# Designing a nanobody against a YqcC-like domain-containing protein

Target, a YqcC-like domain-containing protein from Succinivibrionaceae: MHDINKISAILDEIEHELQALEHWGGEKKRPRAQAFLSTAPFCIDTMEFHQWLEYVLVAKMRQMIKEGKPLPSKMLLHTAAQEYWRGNWAKYRKLIGVLRKLDECFK

Starting nanobody, numbered sequentially rather than by an antibody scheme: QLQLVESGGGLVQAGGSLRLSCTASGSARAMGWFRQGPGKEREFVAVIFVRSDIKYYVDSVKGRFTISRDNAKNTLYLQMNSLKSEDTAVYYCAASSRYRGVFKYWGKGTRVTVSS

Predicted complex (target, then binder):
């Protein structure tokens, strides 16, 4: 059983940190529909990791919460974020920390 | 400008094994394998993050395929065991740049045919 109020607050923190990093693209920078057909983890073949966070993760989690649907049983975003931003950890430290908080909700 | 050259494809009987290789001309953050079967869309097979050795696989190949890398030779491998006819495809090597995560560079592919 997941605490959906806590998860929603963490999703808002992710959005805030993406905005602070100037990575939140909104509707204007949304990838084309074909990018979302990717079968690769994090859509690594069609979009950047910060785009996957905004347009796939946050969007889907918010929709599932709104519809009362079951949330995933596992979440491993922290490790992926460390790999994607290796060499830039100081810049992404806050966002990586927020992603770890989200993972911890799904232990 | 990153060049990727695949090799090791061929004809193999079901249940058999093949090892694919992909030599890269430079550094990448992540490298992976994709495949396109006859009349099908390209699909993800496996990816490795070069520095950490973290790996992801599509479910249909878990336990049968192993992605690995020889850092000294800048070469990516896909060891394919227990091959099935459904694995018949052109296999493509893909890579990100050193600084961006998205797969920007693609090889020309190597054909794998699994006969019954």
């Amino acid at each position: 059983m997941h605490d959906i109020n806590k998860i929603s607050a963490i999703l808002d923190e992710i959005e805030h940190e993406l905005q602070a990093l100037e990575h939140w693209g909104g509707e204007k920078k949304r990838p084309r529909a074909q990018a979302f057909l990717s079968t690769a983890p994090f859509c690594i073949d069609t979009m950047e990791f910060h785009q996957w966070l905004e347009y796939v993760l946050v969007a889907k989690m918010r929709q599932m919460i709104k519809e009362g649907k079951p949330l995933p049983s596992k979440m491993l975003l922290h490790t992926a974020a460390q790999e994607y931003w290796r060499g830039n950890w100081a810049k992404y430290r806050k966002l990586i920390g927020v992603l770890r908080k989200l993972d911890e909700c799904f232990k | 400008q990153l060049q990727l050259v695949e090799s090791g494809g061929g004809l193999v009987q079901a249940g058999g094994s093949l090892r694919l290789s992909c030599t890269a001309s430079g550094s990448a953050r992540a490298m992976g394998w994709f495949r396109q079967g006859p009349g099908k869309e390209r699909e993800f097979v496996a990816v490795i993050f070069v520095r950490s050795d973290i790996k992801y696989y599509v479910d249909s190949v878990k336990g049968r395929f192993t992605i690995s890398r020889d850092n000294a030779k800048n070469t990516l491998y896909l060891q394919m065991n227990s091959l099935k006819s459904e694995d018949t495809a052109v296999y493509y090597c893909a890579a990100s740049s050193r600084y961006r995560g998205v797969f920007k560079y693609w090889g020309k592919g190597t054909r794998v045919t699994v006969s019954s």

All structures and binding effects described here are computed predictions, not laboratory measurements.

## CDR2, CDR3 and the target's acidic residues

What happens on changing the binder's isoleucine 54 to valine, in CDR2?

Predicted binding is essentially unchanged, and the starting design remains the parent, the design on which the next variant is built. Both side chains rest against target Thr79, so isoleucine's extra carbon seems to add little.

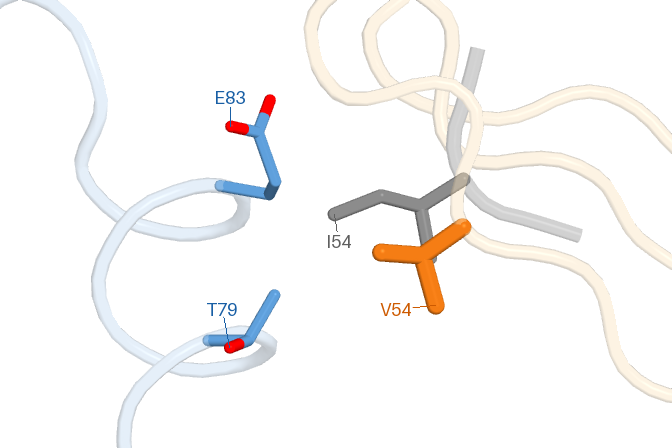
Isoleucine 54 to valine near target Thr79 and Glu83, with the old side chain gray, the new one orange and target residues blue. Only one of the repeated predictions is pictured each time, with dashes for its possible hydrogen bonds; the text follows the consensus of the predictions, so the two can differ.

How does changing valine 102 to arginine, in CDR3, affect the design?

Predicted binding is stronger, and this variant becomes the parent. Valine lies along the target loop from Asp45 to Glu48. Arginine gives up Asp45, keeps the rest and adds a salt bridge to target Glu48. The gain probably comes from a long side chain that can follow the loop while bringing positive charge to an acidic surface.

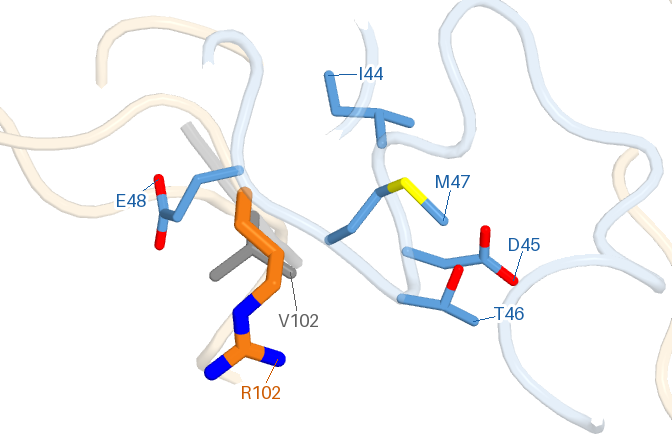
Valine 102 to arginine, with target residues Ile44 through Glu48.

What follows from changing tyrosine 56 to valine, just past CDR2, and phenylalanine 103 to isoleucine, in CDR3?

The variant ranks about level with the parent, which is kept. Ile103 preserves the backbone hydrogen bond to target Ile44 and the packing against Ile44 and Asp45, suggesting that a ring is optional here. Val56 reaches target Pro41 but no longer Phe42, with little apparent net cost.

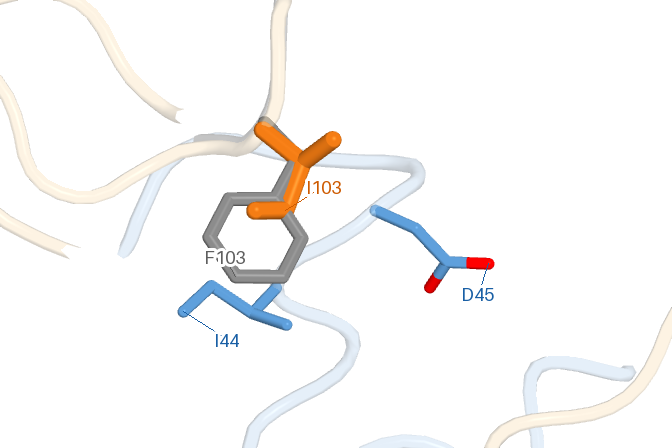
Phenylalanine 103 to isoleucine, beside target Ile44 and Asp45.

Suppose CDR3 changes at adjacent positions: arginine 100 to tryptophan, glycine 101 to arginine and arginine 102 to alanine. How does it fare?

It ranks far lower and is dropped. In the parent, both arginines touch target Glu48, and Arg102 forms the salt bridge. Removing them may cost the binder its hold on that loop, but the variant cannot be placed reliably on the target, so its contacts are unknown.

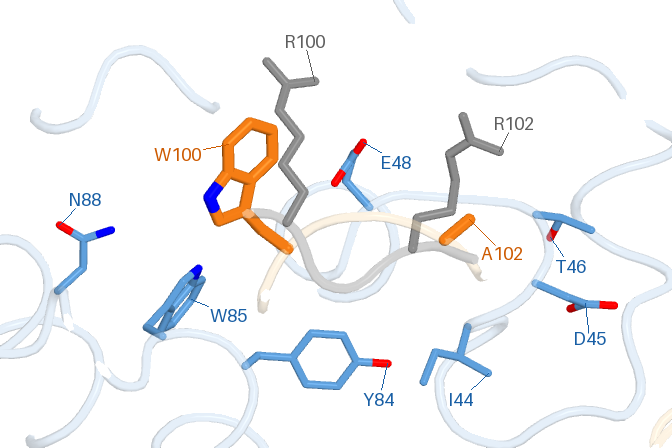
Arginine 102 to alanine and arginine 100 to tryptophan, with target residues including Asp45, Glu48 and Tyr84.

## CDR1 and CDR3 along the target surface

What is the effect of changing alanine 30 to leucine, in CDR1, with arginine 102 to tyrosine?

Predicted affinity is much lower, so the parent stays. Leu30 presses on target Ile44, which alanine only grazes. Tyr102 makes a backbone hydrogen bond to the same residue but loses arginine's salt bridge and its packing along target Thr46 to Glu48. New hydrogen bonds from binder Tyr99 and Gly101 suggest that CDR3 shifts, though either change could be responsible.

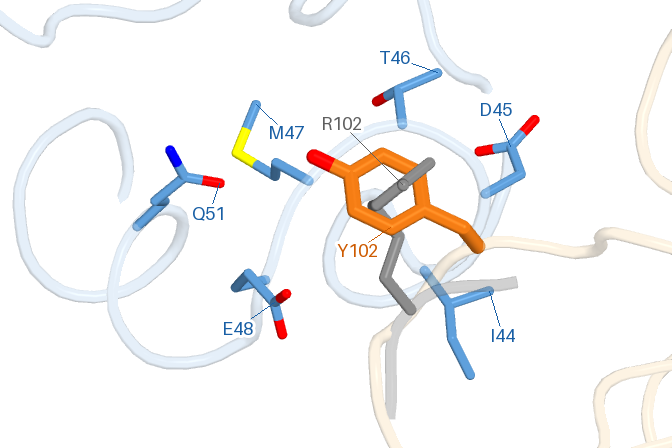
Arginine 102 to tyrosine, with target Ile44 through Glu48 and Gln51.

Where does a variant rank that changes arginine 29 to leucine, serine 52 to tryptophan and glycine 101 to tyrosine, one in each CDR?

It falls far below the parent and is set aside. Arg29 lies against target Arg86 and hydrogen-bonds to its backbone, whereas leucine finds no lasting partner. Trp52 keeps serine's bond to target Glu83 and reaches Arg86, while Tyr101 fits against target Ile44, Glu83 and Tyr84. Elsewhere, binder Phe44 loses its backbone bond to target Thr39, and binder Phe49 leaves target Glu83. The bulky rings may make their contacts at the expense of existing ones.

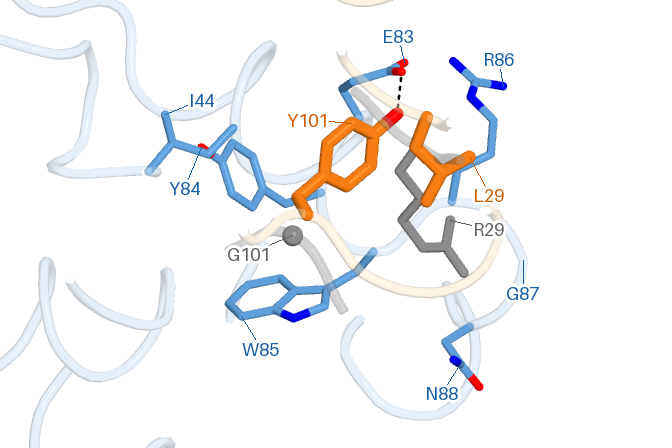
Glycine 101 to tyrosine and arginine 29 to leucine, with target Ile44 and Glu83 through Asn88.

What about changing arginine 100 to serine and glycine 101 to threonine?

The calculation favors this pair, giving a new parent. Ser100 hydrogen-bonds to target Glu48, which Arg100 merely leans on in the outgoing parent. Where glycine hardly meets the target, Thr101 bonds to Glu48 through both backbone and side chain. It also bonds to the backbone of target Phe49 and nestles against that residue and Tyr84. Small hydroxyl side chains appear to suit this spot, although their separate contributions are unknown.

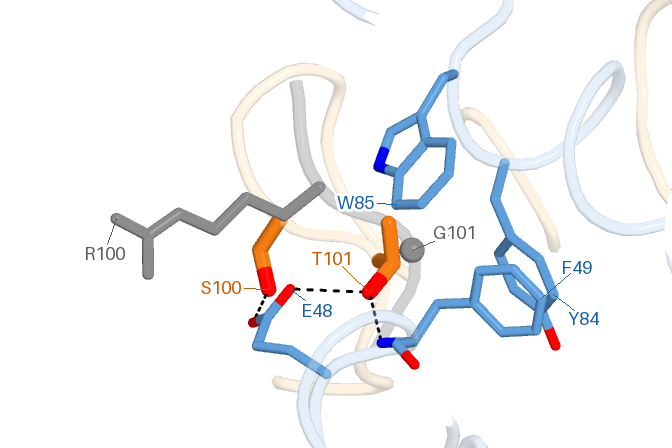
Glycine 101 to threonine and arginine 100 to serine, with target Glu48, Phe49, Tyr84 and Trp85.

## Around target Glu83, Arg86 and Glu48

In CDR2, what comes of changing arginine 51 to glycine, serine 52 to glycine and isoleucine 54 to leucine?

Predicted binding is much stronger, and all three changes pass into the parent. Arg51 sits close to the like charge of target Arg86. Glycine removes that likely repulsion, and its backbone bonds to target Glu83, which Gly52 no longer engages. Ile54 touches only Glu83 in the outgoing parent, while Leu54 spans Thr79, Ala80 and Glu83 on the target helix. Binder Arg29 and Val50 also settle against target Arg86. Charge relief and a closer fit may both contribute.

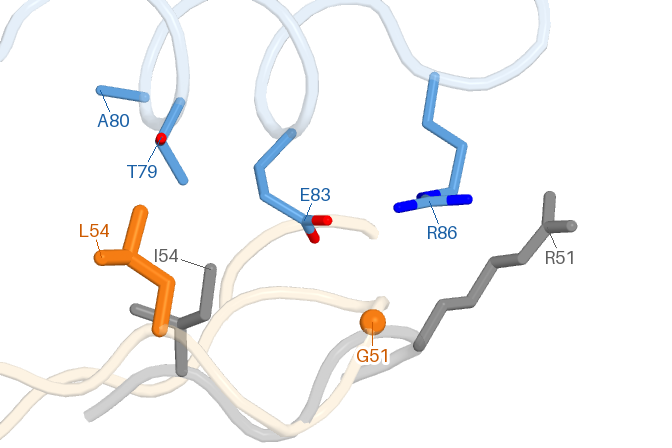
Isoleucine 54 to leucine and arginine 51 to glycine, with target Thr79, Ala80, Glu83 and Arg86.

How does the design respond to changing arginine 29 to lysine, serine 100 to arginine and arginine 102 to asparagine?

It ranks lower, and the parent is retained. Arg100 gains a salt bridge to target Glu48, but the side-chain hydrogen bonds from binder Ser100 and Thr101 to that residue disappear. The shorter Asn102 misses target Asp45 and Thr46, both covered by the parent's arginine, and Lys29 moves from target Arg86 to the backbone of Tyr84. The salt bridge apparently cannot offset these losses.

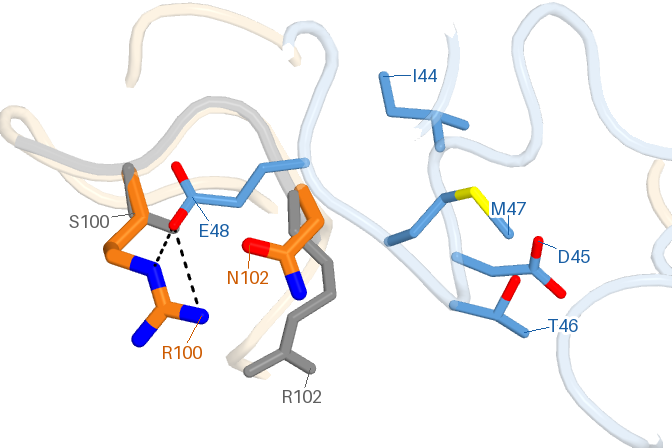
Arginine 102 to asparagine and serine 100 to arginine, with target Ile44 through Glu48.

## The flanks of CDR2 and the CDR3 loop

What results from changing phenylalanine 49 to arginine, at the start of CDR2, along with threonine 101 to leucine and lysine 104 to arginine in CDR3?

The calculation strongly disfavors the variant, and it is not kept. No dependable bound arrangement emerges, so only the parent offers clues. There, binder Phe49 lies against target Glu83 and Tyr84, Thr101 bonds through a hydroxyl that leucine lacks, and Lys104 has no stable contact. The first two changes are therefore the likelier causes.

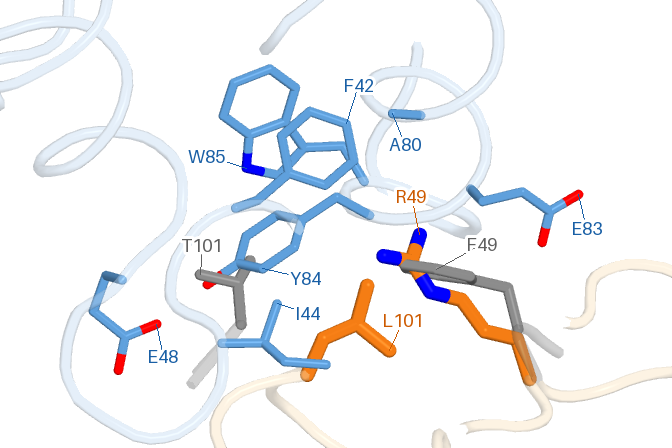
Threonine 101 to leucine and phenylalanine 49 to arginine, with target residues including Ile44, Glu48, Glu83 and Tyr84.

How do the changes glycine 51 to lysine and tyrosine 56 to leucine compare with the parent?

Predicted binding is far weaker, and neither is adopted. Lys51 loses the backbone bond to target Glu83 and returns positive charge beside target Arg86, against which binder Arg29 and Val50 no longer pack. Leu56 keeps target Pro41 but loses Phe42. The earlier Val56 variant tolerates that same loss, which points toward lysine as the main problem.

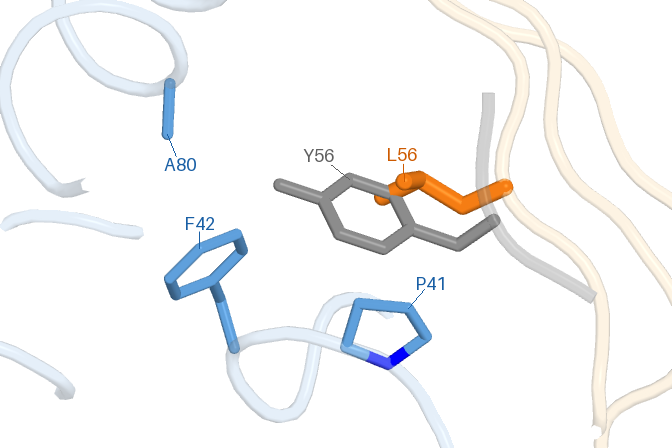
Tyrosine 56 to leucine, near target Pro41, Phe42 and Ala80.

What if the changes are phenylalanine 49 to tryptophan, leucine 54 to lysine and arginine 102 to histidine?

The variant ranks much lower, leaving the parent in place. Trp49 adds contact with target Ile44, and His102 covers the same loop residues as arginine, though it is probably mostly uncharged. Lys54 only brushes the helix that leucine fits against, and packing around target Arg86 thins. Both the lost packing and the reduced charge at binder position 102 could matter.

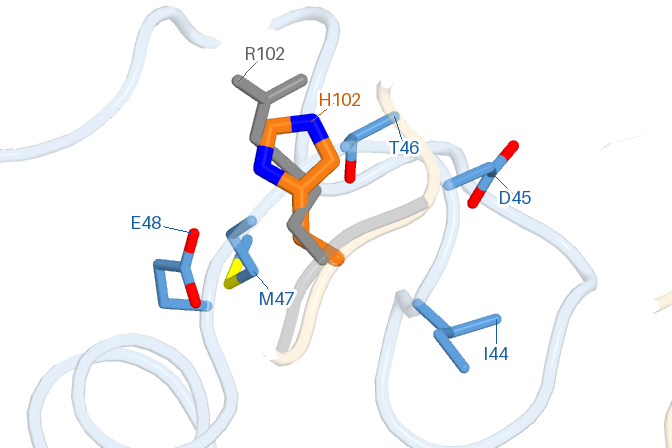
Arginine 102 to histidine, alongside target Ile44 through Glu48.

Consider changing alanine 30 to valine, phenylalanine 49 to serine and phenylalanine 103 to isoleucine. What is expected?

Predicted affinity is lower, so the parent carries on. Val30 gains packing against target Ile44 and Tyr84, and Ile103 again preserves phenylalanine's contacts. Ser49 trades the ring's packing for a hydrogen bond to target Glu83. Meanwhile, binder Gly51 loses its bond to that glutamate, and binder Asp53 approaches the glutamate's like charge while pairing with target Arg86. Without the ring, CDR2 may sit less well.

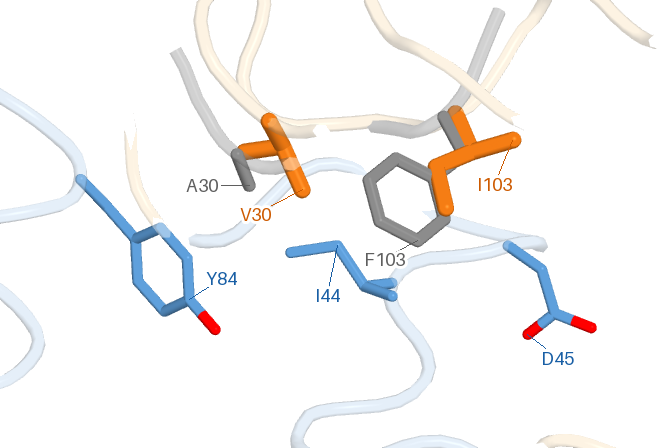
Phenylalanine 103 to isoleucine and alanine 30 to valine, with target Ile44, Asp45 and Tyr84.

How does the framework change valine 47 to isoleucine fare alongside phenylalanine 49 to asparagine and arginine 102 to tyrosine?

This combination is heavily disfavored by the calculation and is discarded. Ile47 meets target Pro41 just as valine does. Asn49 bonds to target Glu83 but loses Tyr84, and Tyr102 reaches only Met47 and Glu48 of the target loop. Binder Gly51 and Leu54 also lose contacts with the helix, so both CDR2 and CDR3 seem to loosen.

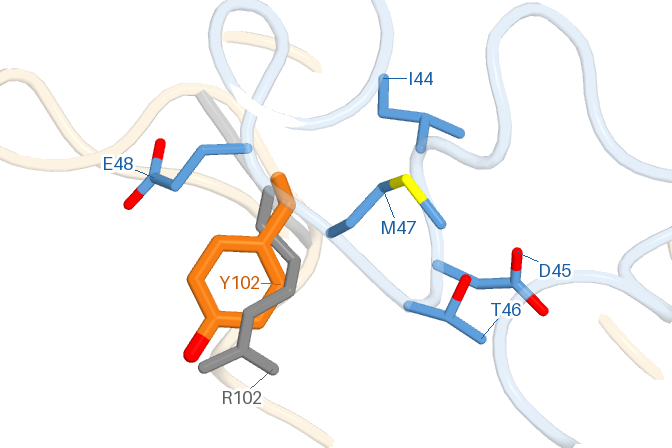
Arginine 102 to tyrosine, beside target Ile44 through Glu48.

## Around the target loop from Pro41 to Glu48

What does changing arginine 29 to glutamine, threonine 101 to glycine and phenylalanine 103 to glutamate do?

It makes predicted binding much weaker, and the parent stands. Gly101 gives up threonine's hydrogen bonds and packing. Glu103 loses hold of target Ile44 and Asp45, backbone bond included, perhaps because the aspartate repels it. Gln29 shifts from target Arg86 to Glu83 and Tyr84, and binder Lys104 steps in at target Ile44 and Asp45, evidently without making up the difference.

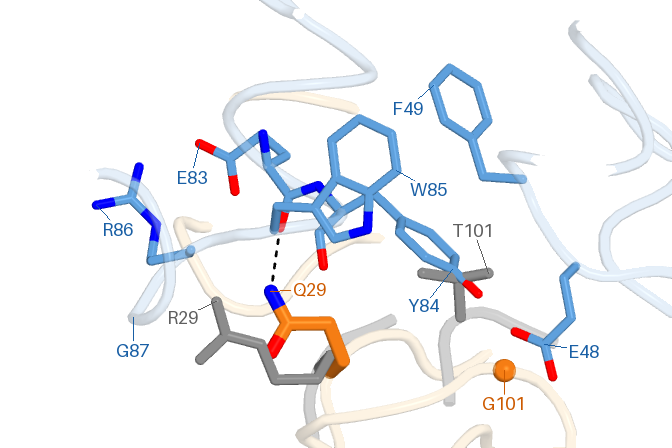
Arginine 29 to glutamine and threonine 101 to glycine, with target Glu48, Phe49 and Glu83 through Gly87.

Where do the changes valine 47 to alanine, phenylalanine 49 to isoleucine and arginine 102 to leucine place the design?

It ranks far below the parent and is not carried forward. Ala47 no longer reaches target Pro41. Ile49 and Leu102 touch the same target residues as their predecessors, but without the ring or the charge, and binder Thr101 loses its side-chain bond to target Glu48. Keeping the same neighbors may not be enough when shape and chemistry differ.

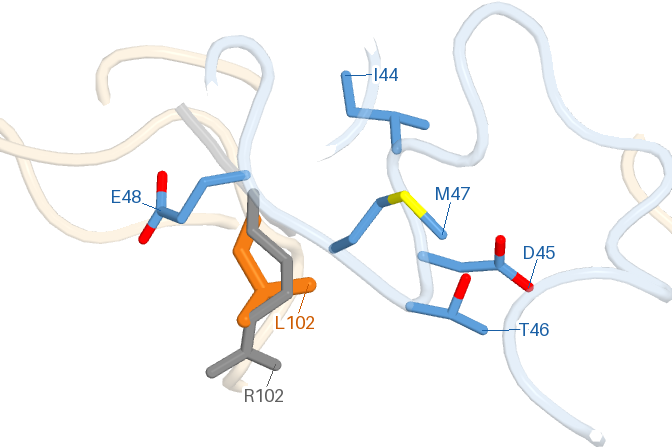
Arginine 102 to leucine, with target Ile44 through Glu48.

## The whole interface

The best design overall ranks far above the start. It combines arginine 51 to glycine, serine 52 to glycine, isoleucine 54 to leucine, arginine 100 to serine, glycine 101 to threonine and valine 102 to arginine.

Its sequence is: QLQLVESGGGLVQAGGSLRLSCTASGSARAMGWFRQGPGKEREFVAVIFVGGDLKYYVDSVKGRFTISRDNAKNTLYLQMNSLKSEDTAVYYCAASSRYSTRFKYWGKGTRVTVSS

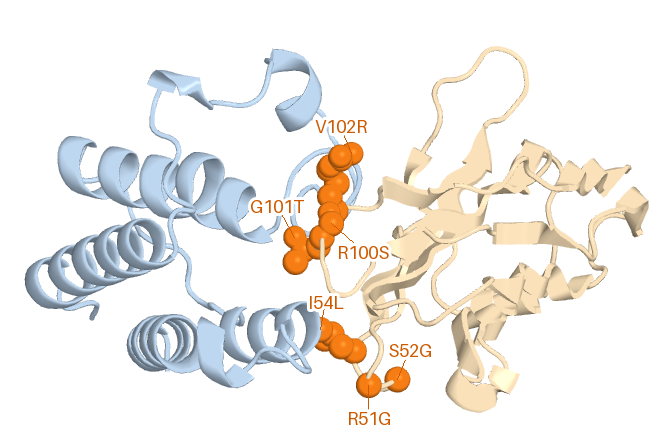
The final complex, with the target pale blue, the binder pale orange and side chains that differ from the start as orange spheres.

Along the target's acidic loop, the predictions favor small hydrogen-bonding residues at binder positions 100 and 101, and arginine at 102. That arginine is the only improvement tested alone. In the final model it lies along the loop without its earlier salt bridge, so reach and overall charge may matter more than that particular pairing. Binder position 103 suits a hydrophobic residue, phenylalanine or isoleucine, whose backbone bonds to target Ile44.

At the target helix and neighboring Arg86, the predictions favor the binder's Phe49 and Leu54 for packing, glycines at 51 and 52, and Arg29 for a hydrogen bond to the target backbone. The nonpolar and aromatic framework residues Phe34, Phe44, Val47, Tyr56 and Trp106 complete the interface against target Ala40, Pro41, Phe42 and Asp45.

The calculation disfavors variants with positive charge at binder position 51 or 54, negative charge at 103, or replacements for the binder's Arg29, Phe49, Thr101 or Arg102. These cautions come from combined changes, so each remains an inference about its position.